Student: The target is an RNA polymerase sigma factor 70 region 4 type 2 domain-containing protein from Tessaracoccus, possibly just one domain of it: MFELNATKVRAYAIRRVGHDSADDIVSEVFATAWRRRHDVPEPALAWLLRTAHHAVAHERRSLARRLGVRDAVAGNLTDTSSPGADASGRALAESVLSQLAPTDAEILRLTAWEQLTPSEIAVVLDLSDSAARTRLMRARQRAKRLLDEPPAPSRAAAVPQLQGEPS

The starting binder is a nanobody, numbered sequentially along its chain: QVQLQESGGGLVEAGGSLRLSCLGSGLESGFLAMGWFRQAPGKEREFVASILWSGGRTNYADSVKGRFTISRDNAKNTVYLQMSSLKPEDTAVYYCAGLGASFQLVWGQGTQVTVSS

Predicted structure:
């Protein structure tokens, strides 16, 4: 396992559970890789991210029990609690991803942040190659349908702004 | 090829106002969201504001809430940032960003905003 893979696993964890939990996720992933080192393929990244995916899911379930399901989903995005720095523009993408089902959002993250191929996504999500391609296609289609929806109407917001200066 | 072009930057006195514009070109499928980021000297680029196409939901960094307003043109792929009550701390290069339908992120070249005391 190279330092580059550790950096990628850490980035994966930070984006999903934040800085406070990311070190524990990384430690668990590489402890598992060491125990199962003869099963780790070349290249190893997708396998490592599958291990990270399971560890993140476990952490999210633990947080959900402490906070409640609705609050844990919002908090696990680490969206609003992050410092102001956002060199990669993640906040923009996360605002869209919050409108999608969690499974659609996750497969889109794997392509956008981790830049995985459909075959690598299949490994991470424990799917066949064809199932991964189908889910990715559907996730993209659902995201594109957001372009076909009119802006959500609010009678107060829409009407006053149409009548004149909003301020 | 998809391009974003910012305009409207410049020098303004503290307490003043400025309106940035961002025009997208080369887009057949449009953007799922557009937004503004900024980078002050010696700092990392930070989120300022975003607007979603679906529902028109806006989000703002805490540092700009109540002073900045993001909006979209009725025509697609144009976004504005109305900045009011400007402070010297708002001095930065402002970048427009767009998120495409395949979740590709597109950046503009940036426009300088300088707020003098």
């Amino acid at each position: 396992m190279f330092e580059l893979n550790a950096t990628k696993v850490r980035a994966y964890a930070i984006r999903r559970v934040g800085h406070d939990s990311a070190d524990d996720i990384v430690s668990e992933v590489f402890a598992t890789a060491w125990r199962r080192r003869h099963d780790v393929p070349e290249p190893a990244l997708a396998w490592l991210l599958r291990t990270a995916h399971h560890a993140v899911a476990h952490e999210r379930r633990s947080l959900a029990r402490r906070l409640g399901v609705r609050d844990a989903v919002a908090g696990n995005l680490t969206d609003t609690s992050s410092p102001g720095a956002d060199a990669s523009g993640r906040a923009l993408a996360e605002s869209v991803l919050s409108q999608l089902a969690p499974t659609d959002a996750e497969i889109l993250r794997l392509t956008a942040w981790e830049q995985l191929t459909p075959s690598e996504i299949a490994v991470v999500l424990d799917l066949s190659d064809s199932a991964a391609r189908t889910r990715l296609m559907r996730a993209r289609q659902r995201a594109k349908r957001l372009l076909d929806e009119p802006p959500a109407p609010s009678r107060a917001a829409a009407v006053p702004q149409l009548q004149g200066e909003p301020s | 090829q998809v391009q974003l072009q910012e305009s409207g930057g410049g020098l303004v006195e503290a307490g003043g106002s400025l309106r940035l514009s961002c025009l997208g070109s080369g887009l057949e499928s449009g953007f799922l969201a557009m937004g503004w980021f900024r980078q002050a000297p010696g700092k990392e680029r930070e989120f300022v504001a975003s607007i979603l196409w679906s529902g028109g939901r806006t989000n703002y960094a805490d540092s700009v809430k109540g002073r900045f307003t993001i909006s979209r043109d009725n025509a697609k792929n144009t976004v504005y940032l109305q900045m009011s009550s400007l402070k010297p701390e708002d001095t930065a290069v402002y970048y427009c960003a767009g998120l495409g339908a395949s979740f590709q992120l597109v950046w503009g070249q940036g426009t300088q905003v300088t707020v003098s005391s």

How does it sit?

Tutor: All structures and binding outcomes here are computed, not measured. The binder's Leu32 in CDR1 and Leu99 and Phe103 in CDR3 cover a hydrophobic helical surface including the target's Leu92, Val96 and Leu97. CDR2 reaches the target's Leu146 to Glu149. Framework residues Phe37, Glu44, Arg45 and Trp107 meet the target loop from Ala85 to Gly89, with Arg45 forming backbone hydrogen bonds.

Student: Round one is Phe103Tyr. This CDR3 ring rests against the target's Ala93, Val96, Leu97, Leu108 and Ala143. What's the verdict?

Tutor: Unfavorable: much weaker predicted binding, with no reliable pose. Tyrosine adds only a hydroxyl, but burying it among hydrocarbon side chains probably costs hydration without supplying a hydrogen-bond partner.

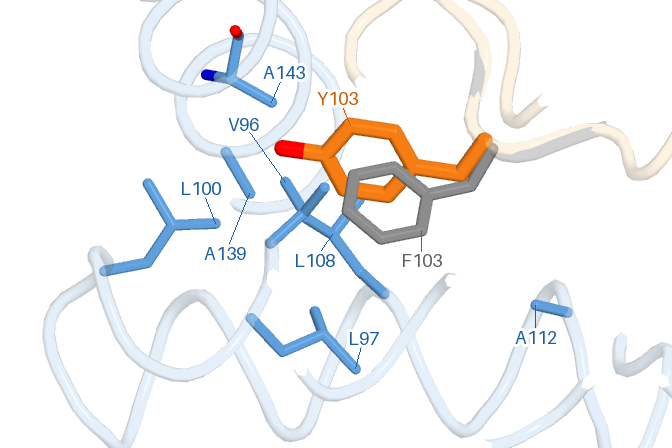
Phe103Tyr overlaid on the earlier pose near Val96, Leu97 and Leu108, with the old side chain gray, the new orange and target residues blue. Only one of the repeated predictions is pictured each time, with dashes for its possible hydrogen bonds; only those that persist from model to model count as bonds in the text.

Student: Round two is Ser29Ile+Gly30Leu+Leu32Phe+Leu99Trp. In CDR1, Ser29 and Gly30 graze the target's Leu147, while Leu32 contacts Val96 and Leu147. Leu99 lies against the target's Leu92, Ala93 and Val96. Briefly, the effect on binding?

Tutor: It's predicted to impair it severely, leaving no convincing placement. Every replacement is larger, so crowding is plausible, though no single mutation can be blamed.

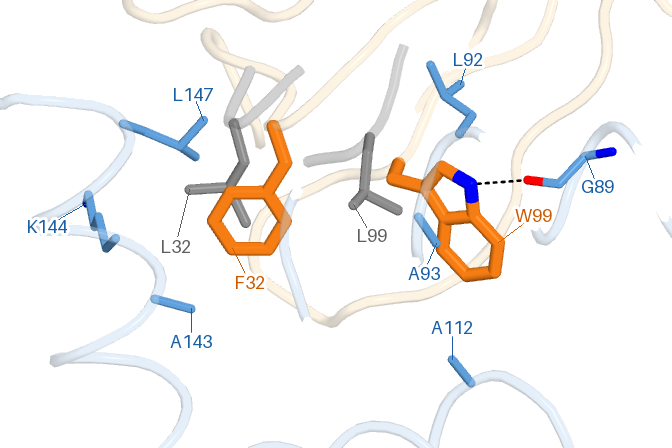
Leu99Trp and Leu32Phe near the target's Leu92, Ala93 and Leu147.

Student: Round three is Leu52Glu, in CDR2, where leucine touches the target's Ser95, Val96 and Gln99. Does the association become less stable?

Tutor: No, predicted stability is about the same. Glutamate loses Val96 but hydrogen-bonds to Ser95 and Gln99, apparently a fair exchange at this polar edge. We keep leucine.

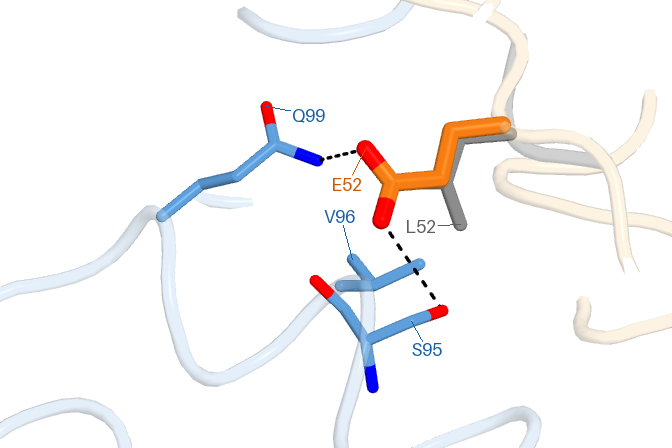
Leu52Glu with the target's Ser95, Val96 and Gln99.

Student: Round four is Ser29Thr+Ser54Thr. Ser29 brushes the target's Leu147; Ser54, in CDR2, touches Leu146 and hydrogen-bonds to Glu149. Does this strengthen, weaken or preserve binding?

Tutor: Preserves it, by this estimate. Thr29 still brushes Leu147, and Thr54 hydrogen-bonds to Leu146's backbone instead of Glu149. Keeping small hydroxyl side chains seems to change little, and neither mutation is retained.

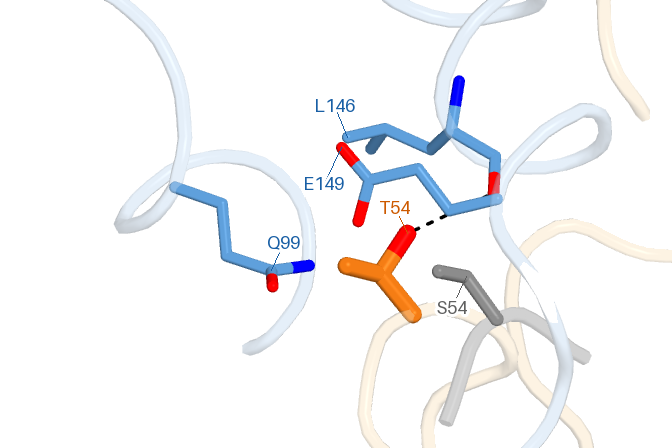
Ser54Thr near the target's Gln99, Leu146 and Glu149.

Student: Round five is Gly35Tyr+Ser54Lys+Ala97Leu+Leu99Arg. The binder's Gly35 and Ala97 only skim the target's Leu92, Ser54 bonds to Glu149, and Leu99 covers the helix. Good idea or bad?

Tutor: Bad idea; predicted binding drops sharply and no dependable pose emerges. Added bulk near Leu92, or arginine's charge on a hydrophobic surface, could each be responsible.

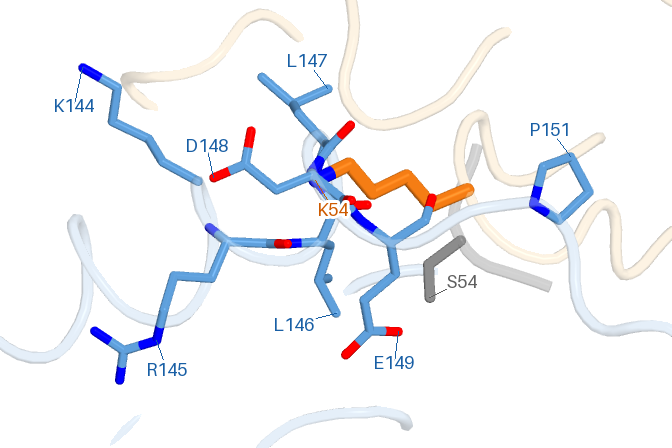
Ser54Lys overlaid on the earlier pose near the target's Leu146, Asp148 and Glu149.

Student: Round six is Trp53Arg. This CDR2 tryptophan leans on the target's Leu147 and hydrogen-bonds to Glu149's backbone. How does the variant compare with the running best?

Tutor: It's predicted to bind better and becomes the running best. Arginine still lies against Leu147 and now hydrogen-bonds to that residue's backbone. Its flexible stem and positive tip may suit a spot where leucine adjoins the target's acidic Asp148 and Glu149.

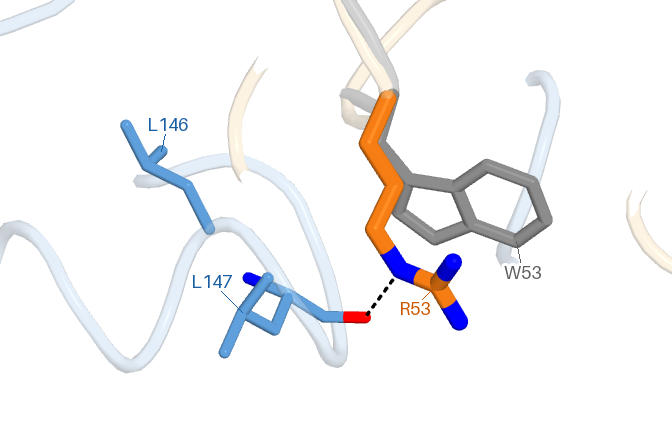
Trp53Arg by the target's Leu146 and Leu147, with the old binder overlaid on the new pose.

Student: Round seven is Ser54Gly+Leu105Val. Ser54 now rests on the target's Leu146, and Leu105, in CDR3, on Gly89. Your verdict?

Tutor: Favorable: stronger predicted binding, so both mutations join the running best. Gly54 makes a backbone-to-backbone hydrogen bond with Leu147, and Val105 keeps Gly89. The binder shifts: its Phe37, Glu44 and Phe47 gain the target's Ala91, Pro83 and Ser95, while its Leu32, Ala33 and Phe37 lose Val96, Leu92 and Asp86. Glycine may let the backbones approach, but either mutation could drive the gain.

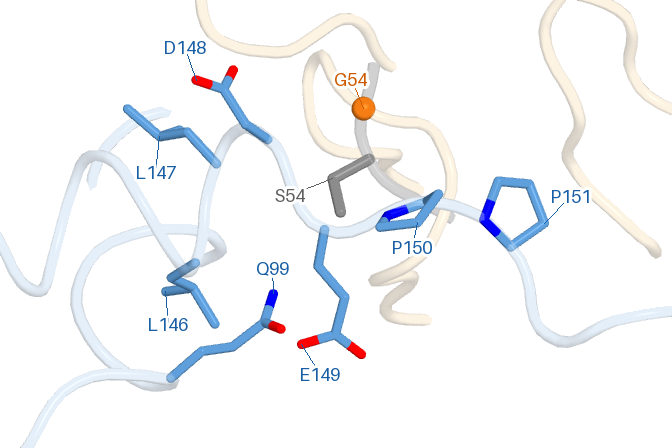
Ser54Gly beside the target's Leu146, Leu147 and Glu149.

Student: Round eight is Phe103Val. In this pose, the ring contacts the target's Leu97 and Ala112. In brief, what happens to binding?

Tutor: It's predicted to suffer, so phenylalanine stays. Valine touches Leu97, Leu108 and Ala112 as the binder shifts and loses its recently gained framework contacts. Valine is suitably nonpolar, but probably fills the space less well.

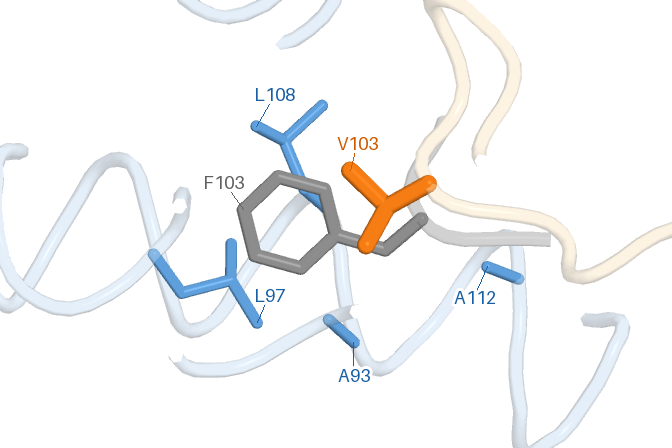
Phe103Val near the target's Leu97, Leu108 and Ala112, with the old binder overlaid on the new pose.

Student: Round nine is Leu32Glu+Gly54Pro+Arg57Ser+Leu99Lys. Leu32 touches the target's Leu147, Gly54 bonds to its backbone, and Leu99 contacts Leu92 and Ala93. Arg57, in CDR2, touches Leu146 and forms a salt bridge with Glu149. Is the complex destabilized?

Tutor: Yes, greatly, in the prediction, with no credible pose. Charges replace hydrophobic contacts, proline lacks a backbone NH, and serine cannot form the salt bridge. Any of these might matter.

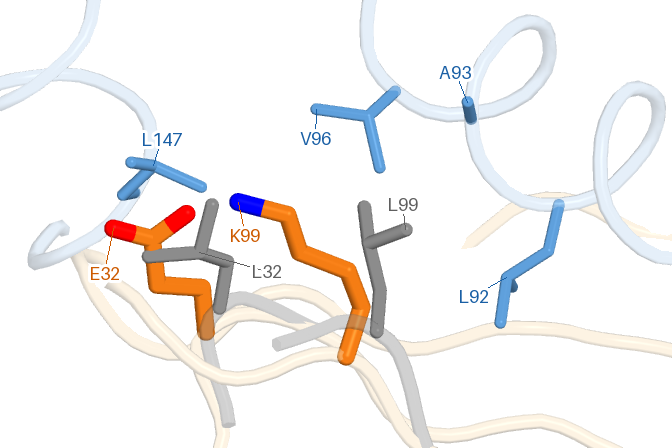
Leu99Lys and Leu32Glu overlaid on the earlier pose near the target's Leu92, Val96 and Leu147.

Student: Round ten is Met34Phe+Arg53Asn+Arg57Glu+Phe103Asp. Met34, in CDR1, grazes the target's Leu92. Arg53 and Arg57 form salt bridges with Asp148 and Glu149 respectively, and Phe103 meets Leu97 and Ala112. Your best estimate?

Tutor: It weakens binding greatly, by this estimate, and the binder has no clear placement. Likely contributors are losing both arginines beside an acidic loop and putting aspartate into a hydrophobic site.

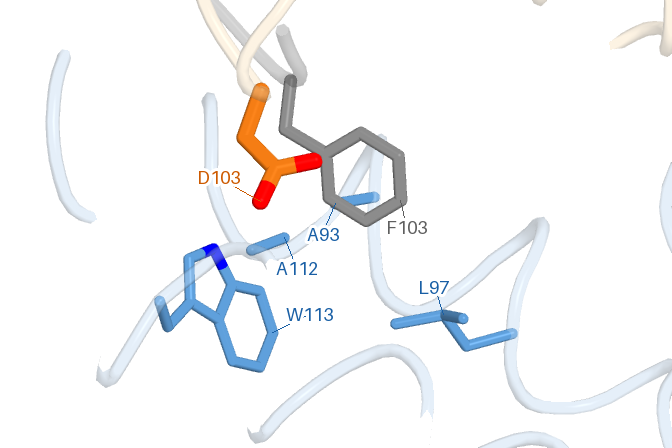
Phe103Asp overlaid on the earlier pose near the target's Leu97, Ala112 and Trp113.

Student: Round eleven is Ser50Gly+Gly54Asp+Leu99Arg+Val105Ile. Ser50, in CDR2, hydrogen-bonds to the target's Ser95, and Gly54 to Leu147. Leu99 sits on Leu92 and Ala93, and Val105 on Gly89. A good move?

Tutor: A bad one; expected affinity falls steeply, without a trustworthy pose. Arg99 again brings charge to the hydrophobic helix, while Asp54 could repel the acidic loop. Their effects can't be separated.

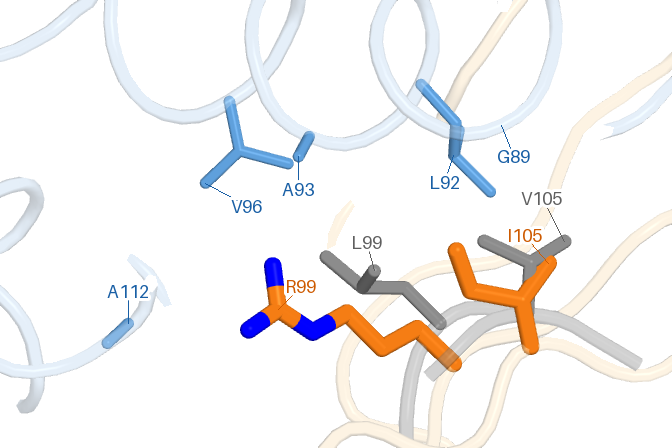
Leu99Arg and Val105Ile overlaid on the earlier pose near the target's Gly89, Leu92 and Ala93.

Student: Round twelve is Phe31Leu, at a CDR1 position without lasting target contact. How does it compare?

Tutor: It's predicted to bind comparably and isn't kept. Leucine also stays clear of the target, which probably explains the indifference, although the binder's Glu44 loses the target's Pro83.

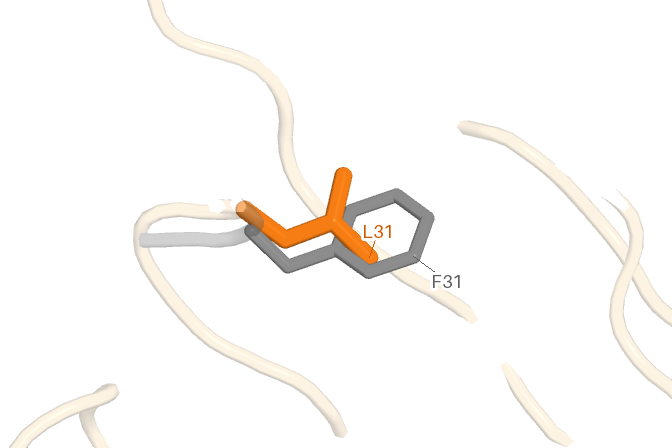
Phe31Leu, with no target residue near enough to draw.

Student: Round thirteen is Gly54Phe+Gly55Asp+Arg57Trp+Phe103Arg. Gly54 bonds to the target's Leu147, neighboring Gly55 skims Glu149 to Pro151, Arg57 pairs with Glu149, and Phe103 contacts Leu97 and Ala112. What's the verdict?

Tutor: Unfavorable: weaker predicted binding, in a different pose. Phe54 meets the target's Val17 and Gly18, Asp55 pairs with Arg60, and Trp57 touches Arg60, Arg61, Asn76 and Leu77. Arg103 pairs with the target's Glu59 but sits near the like-charged Arg66. These new contacts apparently don't compensate for leaving the hydrophobic site.

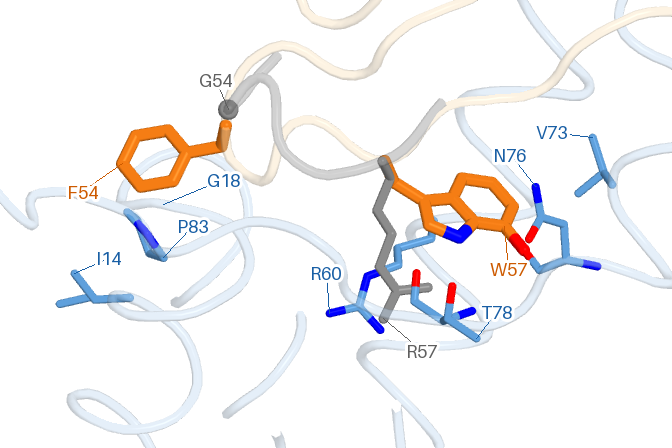
Arg57Trp and Gly54Phe near the target's Gly18, Arg60 and Asn76, with the old binder overlaid on the new pose.

Student: Round fourteen is Gly30Ser+Phe31Leu. Neither CDR1 residue consistently touches the target. Briefly, any effect?

Tutor: Essentially none is predicted. The replacements don't engage the target either, suggesting this stretch tolerates modest changes. The running best stands.

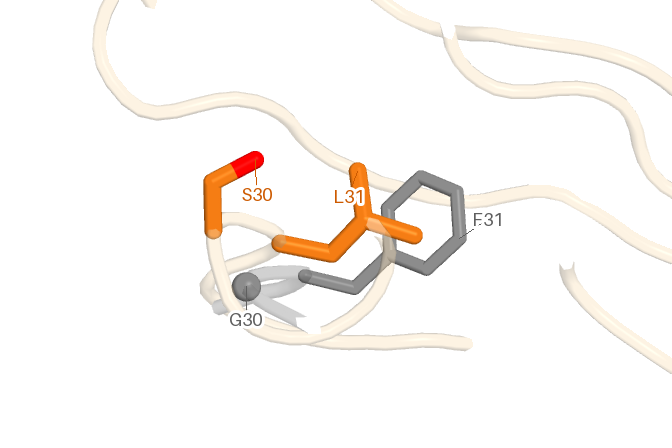
Gly30Ser and Phe31Leu, with no target residue within drawing range.

Student: Round fifteen is Ala33Met+Gly54Ala. Ala33, in CDR1, brushes the target's Val96, and Gly54 has its backbone bond to Leu147. Does the association lose stability?

Tutor: Yes, it's predicted to be far less stable, with no settled pose. Methionine may crowd the helix, or alanine may disturb the loop. Since serine and threonine were accommodated at 54 in earlier designs, glycine isn't a proven requirement.

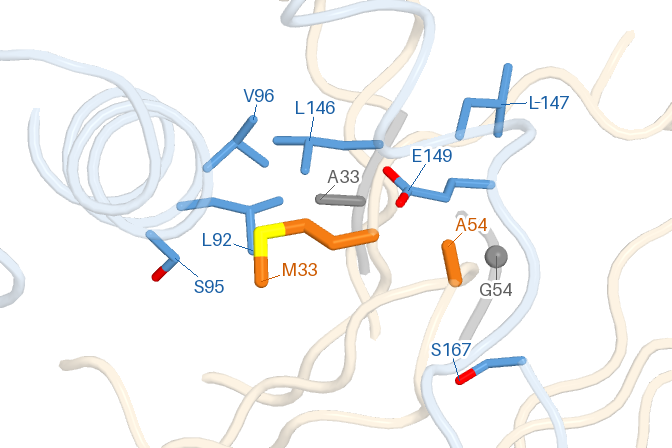
Gly54Ala and Ala33Met near the target's Val96, Leu146 and Leu147.

Student: Round sixteen is Gly30Asp+Gly55Ser+Gly100Ser+Val105Ile. Gly30 and CDR3's Gly100 make no regular contact, Gly55 grazes the target's Glu149 to Pro151, and Val105 touches Gly89. Stronger, weaker or preserved?

Tutor: Preserved, by this estimate, so none is adopted. Asp30 and Ser100 remain uninvolved, Ser55 grazes Leu146, Glu149 and Pro151, and Ile105 meets Leu92. The binder shifts, regaining the target's Val96 through Leu32 and Asp86 through Phe37 and Arg45, while giving up round seven's framework gains. The trade seems even.

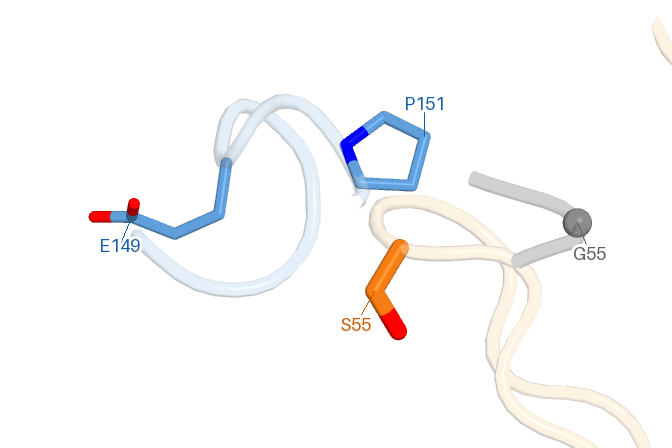
Gly55Ser near the target's Glu149 and Pro151, with the old binder overlaid on the new pose.

Student: Round seventeen is Ser50Thr+Leu52Phe+Gly56Met+Leu99Tyr. In CDR2, Ser50 bonds to the target's Ser95, Leu52 touches Val96, Leu146 and Leu147, and Gly56 bonds backbone-to-backbone with Glu149. Leu99 covers Leu92 and Ala93. Good idea or bad?

Tutor: Bad; modelled binding drops heavily, leaving the pose uncertain. Enlarging all these contact residues together may simply overfill the interface.

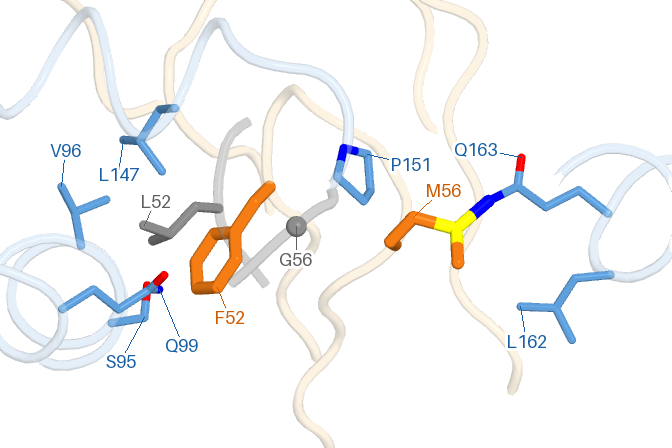
Leu52Phe and Gly56Met near the target's Val96, Leu147 and Pro151.

Student: Round eighteen is Glu28Val+Phe31Leu+Gly55Ser+Gly100Ser. CDR1's Glu28 and Phe31, like Gly100, lack persistent contacts, and Gly55 skims the target's Glu149 to Pro151. How does this compare with the running best?

Tutor: It's predicted to bind better, and all four are carried forward. Ser55 forms a backbone hydrogen bond with the target's Ala152, Leu31 brushes Leu147, and Val28 and Ser100 stay clear. In a shifted pose, Leu32 gains Val96 and Ala143 and Phe37 regains Asp86, while round seven's framework gains disappear. The new bond and packing may help, but no mutation earns sole credit: all except Glu28Val appeared in neutral rounds, and contacts don't explain any role for Val28.

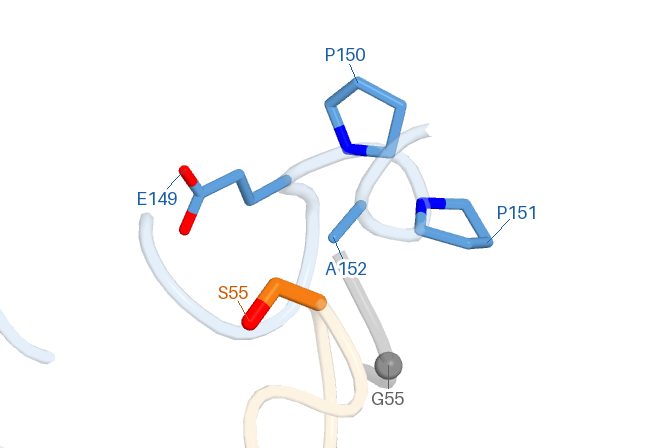
Gly55Ser beside the target's Glu149, Pro150, Pro151 and Ala152.

Student: Which design is best overall?

Tutor: That one, carrying Glu28Val+Phe31Leu+Trp53Arg+Ser54Gly+Gly55Ser+Gly100Ser+Leu105Val. It's predicted to bind far better than the start, with moderate confidence in the interface: QVQLQESGGGLVEAGGSLRLSCLGSGLVSGLLAMGWFRQAPGKEREFVASILRGSGRTNYADSVKGRFTISRDNAKNTVYLQMSSLKPEDTAVYYCAGLSASFQVVWGQGTQVTVSS

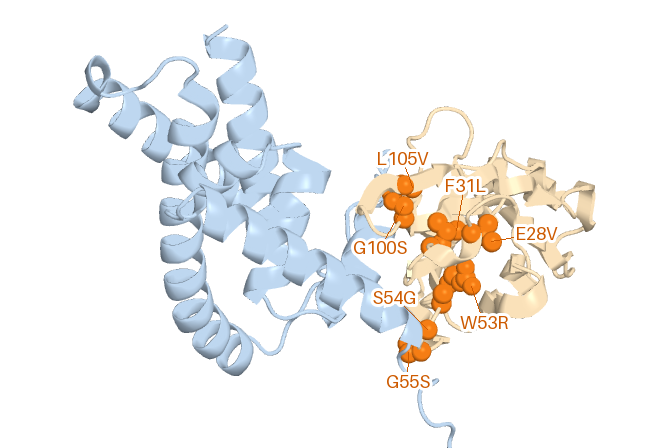
The final complex, with the target pale blue, the binder pale orange and side chains differing from the start as orange spheres.

Student: So what does this target want from a binder?

Tutor: The predictions favor well-fitted hydrophobic cover for the target's Leu92, Val96, Leu97, Leu108, Ala143 and Leu147. Binder position 103 prefers phenylalanine, large and nonpolar, over tyrosine or valine. Leucines at 32 and 99 look worth keeping, although their replacements always came with other mutations. Framework Phe37, Arg45, Phe47 and Trp107 hold the target's Asp86 to Leu92 stretch.

The edges allow more variety: 52 takes leucine or glutamate, and 30 and 31 tolerate modest changes. Near the target's acidic loop, the predictions favor arginine at 53, though it isn't a principal contact in the final pose, and small residues at 54 and 55 that leave room for backbone hydrogen bonds. They argue against polar or charged groups on the hydrophobic patch, and against enlarging several contact residues at once.